User: The target is a DUF2147 domain-containing protein from Cytophagales.

Target sequence: MKTLMLFLGLLLTSVSMNAQQSINGIWNTGQDNTTIEINSSTGKIHSSNNEKATIGKLIVKDLNKIDNAYKGKLYIIKKKRWVDVEFVPNGNSLTVTISKGWQSKTLMWNLVEKL

Starting minibinder: SDEELDEEVKKDWEALFGKNAEPSPAFYEGVMKAAKEIIENGGSVTQYSIDQLEDLLYLRSDILEHYKDDPELRERAREALRLIRRELRRKRAQ

Predicted structure:
Amino acid sequence: MKTLMLFLGLLLTSVSMNAQQSINGIWNTGQDNTTIEINSSTGKIHSSNNEKATIGKLIVKDLNKIDNAYKGKLYIIKKKRWVDVEFVPNGNSLTVTISKGWQSKTLMWNLVEKL
Amino acid sequence: SDEELDEEVKKDWEALFGKNAEPSPAFYEGVMKAAKEIIENGGSVTQYSIDQLEDLLYLRSDILEHYKDDPELRERAREALRLIRRELRRKRAQ
């Protein structure tokens, strides 16, 4: 009984600490049939028809949840550069805002599979 | 060359945001505020990131047009653009 109660207490604490990651999943970027697996603070190419897109390549990093958004860095393969990115989930959609200097652009990614 | 750098900056911006994308009001405001700091207040170009220096060069014509009626400030704007290019090259080499 005492060991089971300690185990259950640990489980509840662990579950609470992990509930923060609401954008984990496989997302379709809508470009070259490229999908991205976001897991915790990073994102990697999951699948693509783009010859230059290497499966497993890190293209999202340093994600932090701030209010209702996730902010980090996104790698732009064509420019070989990391840019600032903000992800805002809304149901099965992910609003993706990329920023460079003083300009920004908004894209939409669609959920393929929740993880 | 300066012309090659300016063209590269234009192509990079267009690749990310689109060839005919209109700069946002926030982009204009940010660039012009920074340009005024450099040109009018003697602000250092070293305080700006690679991306911000590229944005300043992207709007180089608008910066020069802003000072068209003040020959002294227009010449300072030309010098500022030279300093911006030099700093951009310096930061890219790091």
């Amino acid at each position: 009984m005492k060991t089971l109660m300690l185990f259950l207490g640990l489980l509840l604490t662990s579950v609470s600490m992990n509930a923060q990651q609401s954008i984990n999943g496989i997302w379709n970027t809508g470009q070259d049939n490229t999908t991205i697996e976001i897991n915790s603070s990073t994102g990697k190419i999951h699948s693509s028809n783009n010859e230059k897109a290497t499966i497993g390549k890190l293209i999202v990093k340093d994600l932090n949840k701030i209010d209702n958004a996730y902010k980090g860095k996104l790698y732009i393969i064509k420019k070989k550069r990391w840019v600032d990115v903000e992800f805002v989930p809304n149901g099965n959609s992910l609003t993706v805002t990329i920023s460079k200097g003083w300009q920004s652009k908004t894209l939409m990614w669609n959920l393929v599979e929740k993880l | 060359s300066d012309e090659e750098l300016d063209e590269e900056v234009k192509k990079d911006w267009e690749a990310l945001f689109g060839k005919n994308a209109e700069p946002s009001p926030a982009f204009y405001e940010g660039v012009m505020k920074a340009a005024k700091e450099i040109i009018e207040n003697g602000g250092s170009v070293t305080q700006y990131s690679i991306d911000q220096l590229e944005d300043l060069l992207y709007l180089r014509s608008d910066i020069l047009e802003h000072y068209k009626d003040d020959p002294e400030l227009r010449e300072r704007a030309r010098e500022a653009l030279r300093l911006i290019r030099r700093e951009l090259r310096r930061k890219r080499a790091q």

Advisor: All structures and outcomes here are computed predictions, not measurements.

User: In the first trial, would Phe17Gly+Phe27Asp+Val31Ala strengthen the binder's grip?

Advisor: No, the predicted grip is far weaker. The binder loses Phe17's ring against target Lys100 and Gln103 through Lys105, and shifts position. Its Asp27 hydrogen-bonds to target Ser104, and Ala31 still meets target Trp102. Lost nonpolar surface probably hurts, but no single mutation can be blamed.

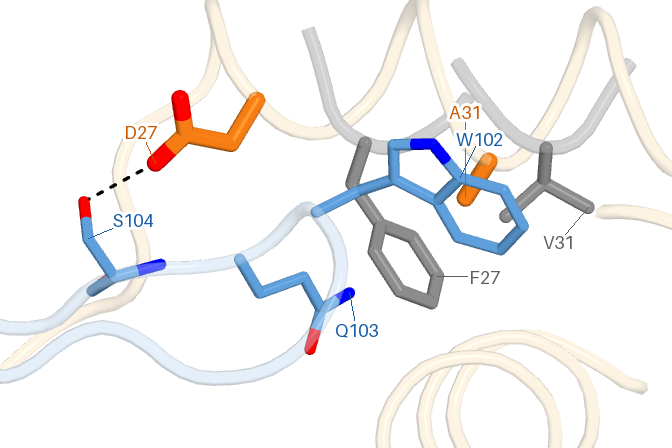
Phe27Asp+Val31Ala near Trp102, Gln103 and Ser104, with old side chains gray, new ones orange and target residues blue. Throughout, dashed lines are the polar contacts of just the one model drawn; the text follows the consensus of the predictions, so the two can differ.

User: I only have budget for predicted improvements. Does Ala34Ile qualify?

Advisor: It doesn't; modelled binding drops sharply. Ala34, in the binder's second helix, lies against target Trp102. Isoleucine gives no reliable complex, perhaps because it crowds that ring.

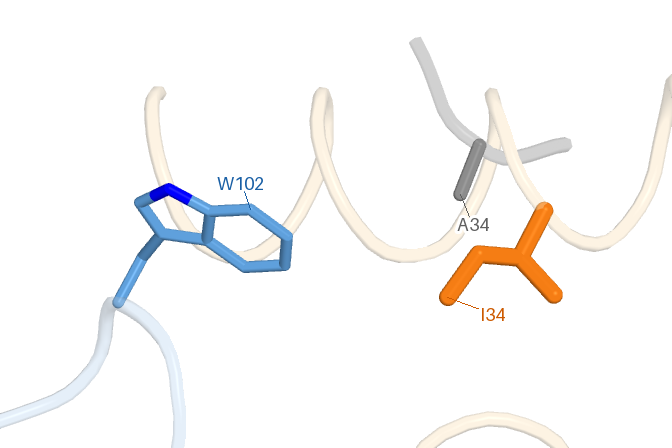
Ala34Ile beside target Trp102.

User: Does Leu16Asn raise, lower or preserve binding?

Advisor: It lowers predicted binding. Leu16, in the binder's first helix, touches target Ile76, Lys79, Ile98 and Lys100. Asparagine keeps only Lys100, and its polar amide probably suits this greasy patch poorly.

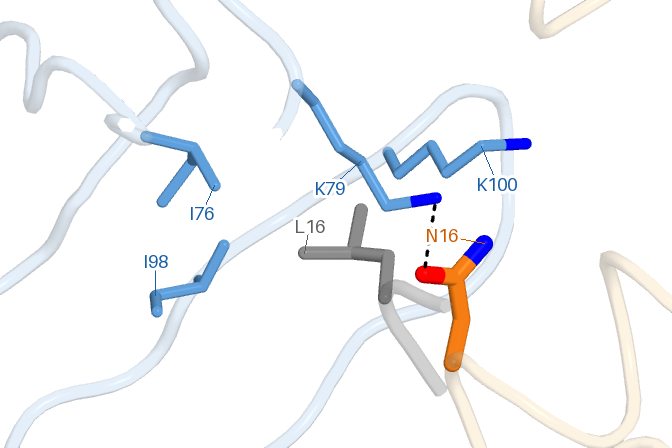
Leu16Asn with target Ile76, Lys79, Ile98 and Lys100.

User: True or false: Asp55Leu binds less tightly than the template, our best design so far.

Advisor: True, far less tightly in the prediction, with no dependable pose. Asp55, in the binder's third helix, pairs with target Lys100 and hydrogen-bonds to the backbone of target Trp102. Leucine's side chain can do neither.

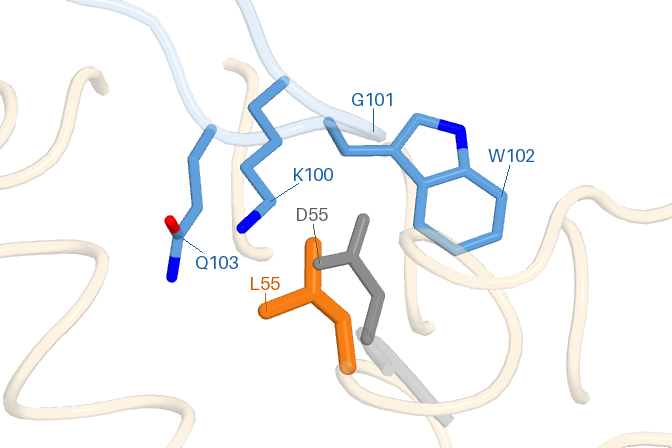
Asp55Leu with target Lys100 through Gln103.

User: Would Ala15Ser strengthen the grip?

Advisor: No, predicted binding stays roughly where it was. The binder's Ala15 has no steady partner. Serine hydrogen-bonds to target Lys79, but perhaps only replaces water.

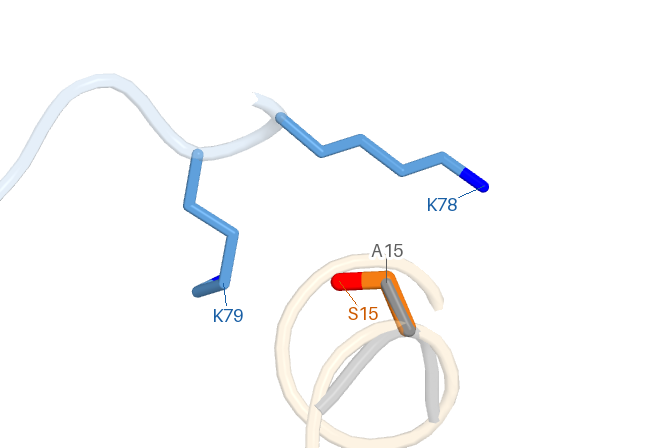
Ala15Ser near target Lys78 and Lys79.

User: Does Phe27Trp earn a place in my budget?

Advisor: It doesn't; computed binding falls steeply. Phe27, in the binder's second helix, rests on target Trp102 and Gln103. The larger ring may not fit, as no convincing complex emerges.

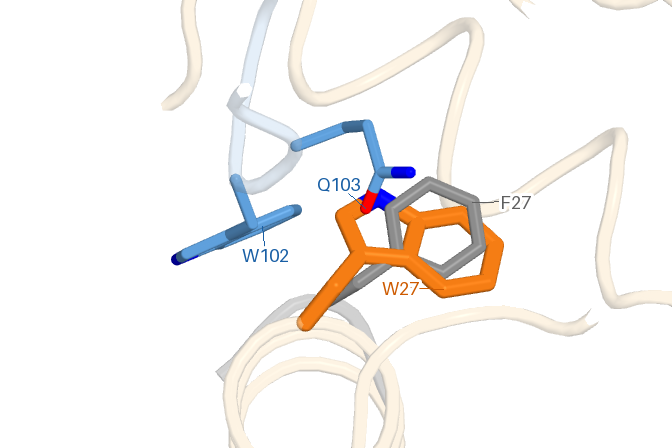
Phe27Trp with target Trp102 and Gln103.

User: Does Gly30Pro raise, lower or preserve binding?

Advisor: It preserves predicted binding. Proline presses on target Trp102, which glycine only grazes. That gain may be offset as the binder's Ser24 loses a hydrogen bond to target Gln103 and its Asp55 parts from target Lys100.

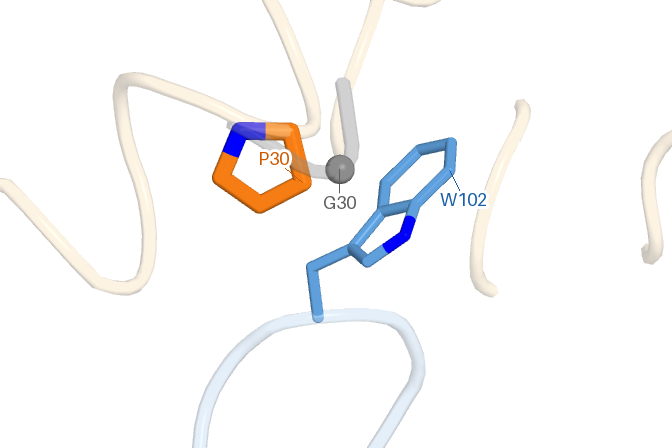
Gly30Pro beside target Trp102.

User: True or false: Phe17Ser+Gly30Arg+Asp55Gln binds less tightly than the template.

Advisor: True, as modelled. Ser17 trades the ring's broad contact for a hydrogen bond to target Gln103, and Arg30 leans on target Trp102. Gln55 bonds to the target backbone but loses the salt bridge. Their separate effects are unresolved.

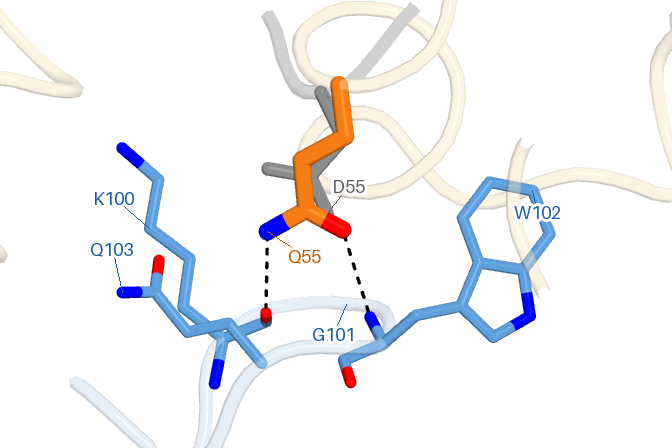
Asp55Gln with target Lys100 through Gln103.

User: Would Ser24Asn+Gln52Leu+Arg92Gln strengthen the grip?

Advisor: No, the predicted grip weakens greatly, leaving no trustworthy pose. In the template, loop residue Ser24 hydrogen-bonds to target Gln103, Gln52 touches target Trp102, and Arg92 sits near the like-charged target Arg81. Any relief of that repulsion seems outweighed, but the culprit is unclear.

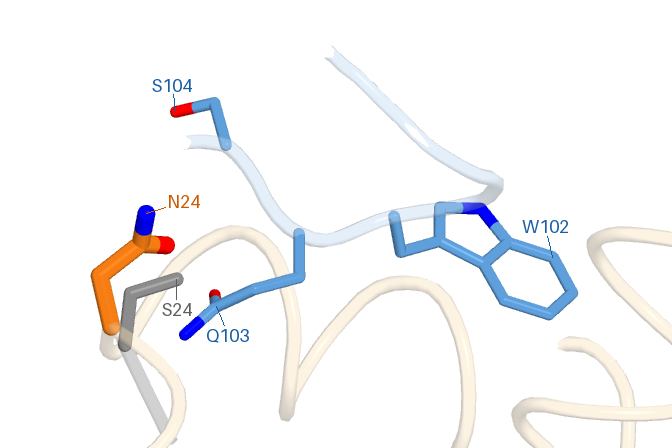
Ser24Asn, overlaid on the earlier pose, with target Trp102, Gln103 and Ser104.

User: Does Glu54Asp qualify for my budget?

Advisor: It doesn't; predicted binding goes down. Glu54, in the binder's third helix, forms salt bridges with target Arg81 and Lys100. Aspartate keeps the charge but appears too short to engage them.

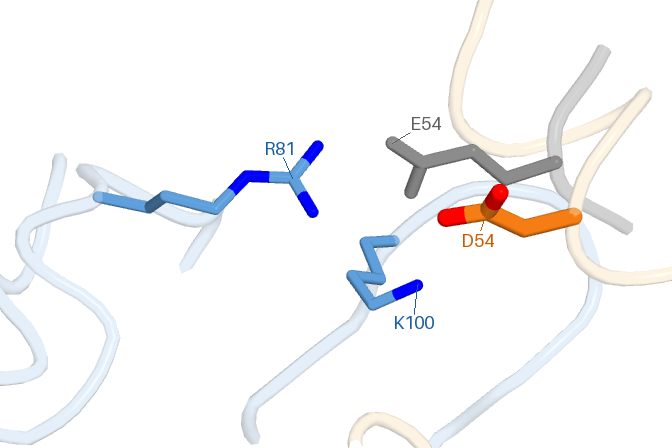
Glu54Asp with target Arg81 and Lys100.

User: Does Phe27Met raise, lower or preserve binding?

Advisor: It raises predicted binding, so this variant becomes the template. Methionine keeps the contacts with target Trp102 and Gln103, and the backbone of binder Glu22 gains a hydrogen bond to Gln103. A flexible nonpolar chain may settle here better than a rigid ring.

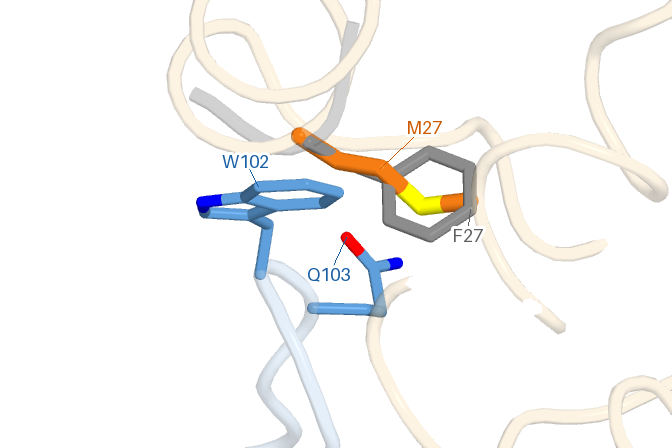
Phe27Met with target Trp102 and Gln103.

User: True or false: Leu16Phe binds less tightly than the new template.

Advisor: False; predicted binding is roughly equal. Phenylalanine gives up target Ile76 but reaches Lys79 and Val83, so the patch apparently accepts another nonpolar shape. The binder's Glu54 and Asp55 each lose a salt bridge, possibly cancelling any gain.

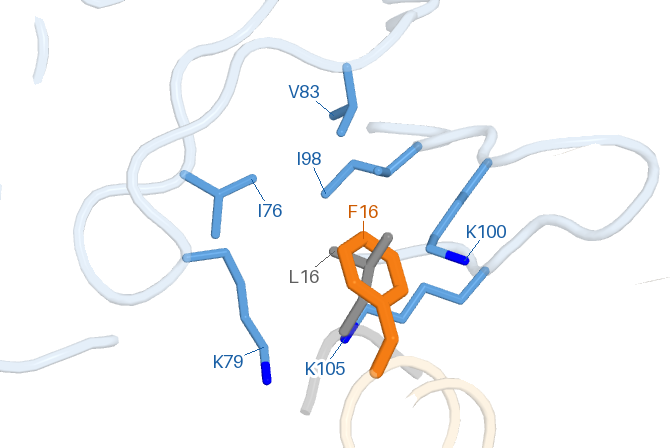
Leu16Phe with target Ile76, Lys79, Val83, Ile98, Lys100 and Lys105.

User: Would Asp55Glu strengthen the grip?

Advisor: No, the modelled grip weakens. Glutamate still bonds to the backbone of target Trp102, but touches target Gly101 and loses the Lys100 pairing. Its extra length probably fits this loop less well.

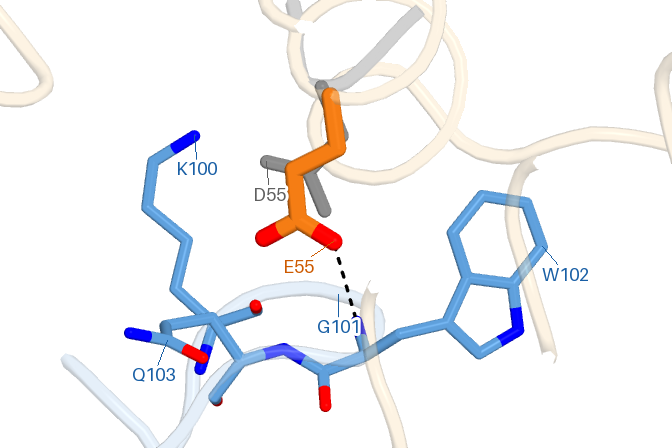
Asp55Glu with target Lys100 through Gln103.

User: Is Leu16Glu worth my budget?

Advisor: No; expected binding goes down. Glutamate loses target Ile76 and Ile98 and touches Lys100 without forming a salt bridge. As with asparagine, a polar group seems ill suited here.

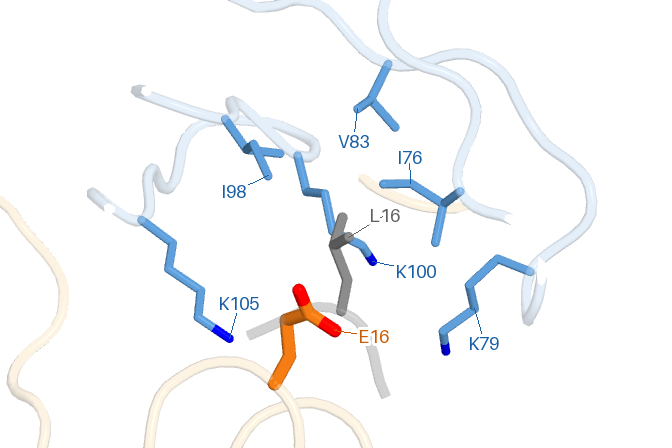
Leu16Glu with target Ile76, Lys79, Val83, Ile98, Lys100 and Lys105.

User: Does Phe17Gly alone raise, lower or preserve binding?

Advisor: It lowers predicted binding. Without the ring, this first-helix position merely brushes target Lys105, and the binder's Glu22 and Ser24 lose their hydrogen bonds to target Gln103. The ring probably steadies that whole stretch.

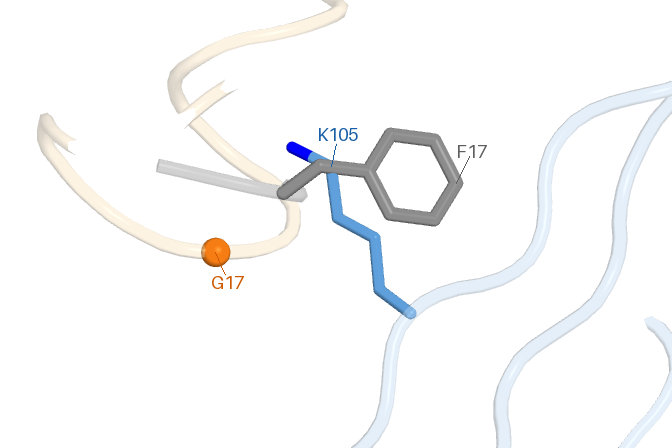
Phe17Gly near target Lys105, with the old binder overlaid on the new pose.

User: True or false: Leu16Val binds less tightly than the template.

Advisor: False; it is predicted to bind more tightly and becomes the template. Valine meets target Val83 and Lys100, and the backbone of binder Phe17 gains a hydrogen bond to target Lys105. A compact nonpolar group may let the helix seat better, even though binder Asp55 loses its salt bridge.

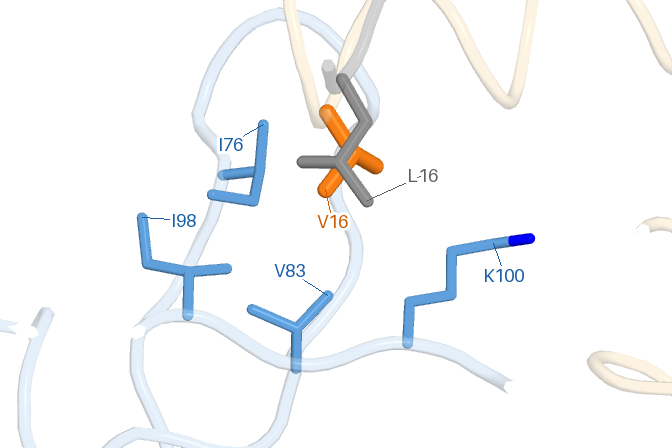
Leu16Val with target Ile76, Val83, Ile98 and Lys100.

User: Would Lys11Glu+Glu54Met+Arg74Leu strengthen the grip?

Advisor: Yes, predicted binding strengthens, and all three mutations enter the template. Glu11 skims target Lys79, Met54 gives up the salt bridge to target Lys100, and Leu74, like the arginine, has no steady target contact. The binder's Asp12 switches from Lys79 to Lys100, and its Ala15 meets target Lys78. Less positive charge may suit this lysine-rich surface, but no mutation can be credited alone.

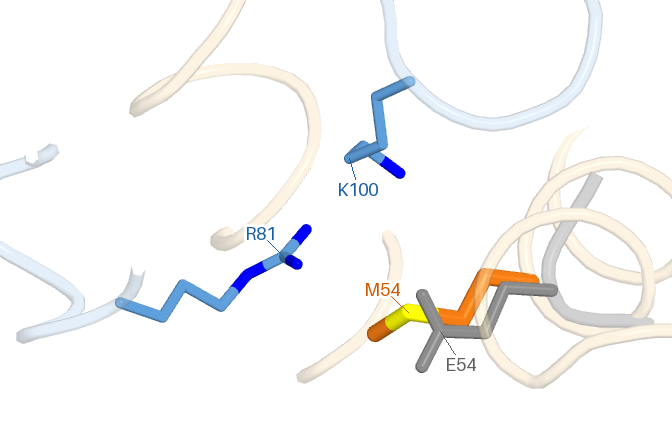
Glu54Met with target Arg81 and Lys100.

User: Does Leu56Val qualify for my budget?

Advisor: It doesn't; computed binding is flat, so leucine stays. Both side chains touch target Trp102 from the binder's third helix, suggesting some tolerance for size.

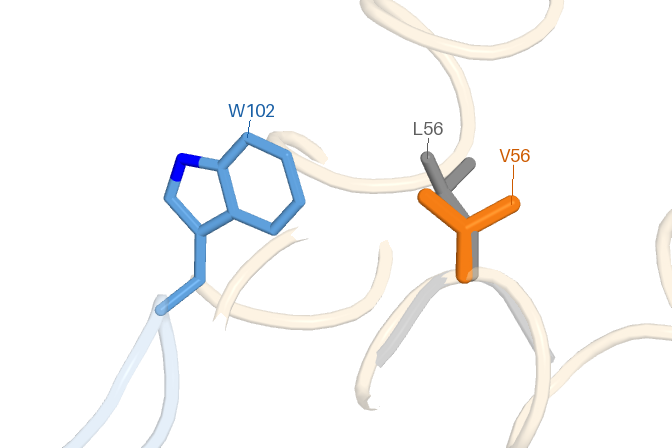
Leu56Val beside target Trp102.

User: Which design is best overall?

Advisor: The one carrying Lys11Glu+Leu16Val+Phe27Met+Glu54Met+Arg74Leu. It is predicted to bind far better than the start, with a confidently modelled interface.

Its sequence: SDEELDEEVKEDWEAVFGKNAEPSPAMYEGVMKAAKEIIENGGSVTQYSIDQLMDLLYLRSDILEHYKDDPELLERAREALRLIRRELRRKRAQ

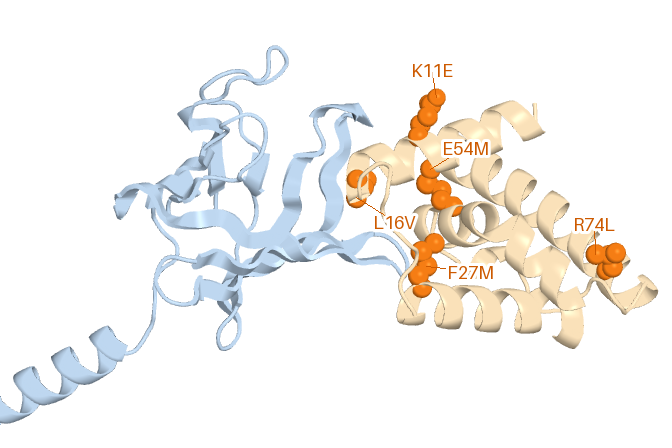
The final complex, with the target pale blue, the binder pale orange and side chains changed from the start as orange spheres.

User: What does this target want from a binder?

Advisor: The predictions favor a close-fitting pocket around target Trp102, lined by the binder's Met27, Val31, Ala34, Tyr48, Gln52, Asp55 and Leu56. Position 27 does best with a flexible nonpolar chain, 34 with a small one, and 55 with a short acid that bonds to the target backbone.

Along the target's strands, they favor a compact nonpolar residue at binder position 16 and phenylalanine at 17. The binder's Ser24 and Glu22 backbone hold target Gln103, while its Asp12 and Asp51 supply negative charge to target Arg81 and Lys100. Individual salt bridges appear negotiable, since some vanish in improved designs.

They argue against extra bulk at binder positions 27 and 34, polar groups at 16, removing the ring at 17, aspartate at 54, and leucine or glutamate at 55.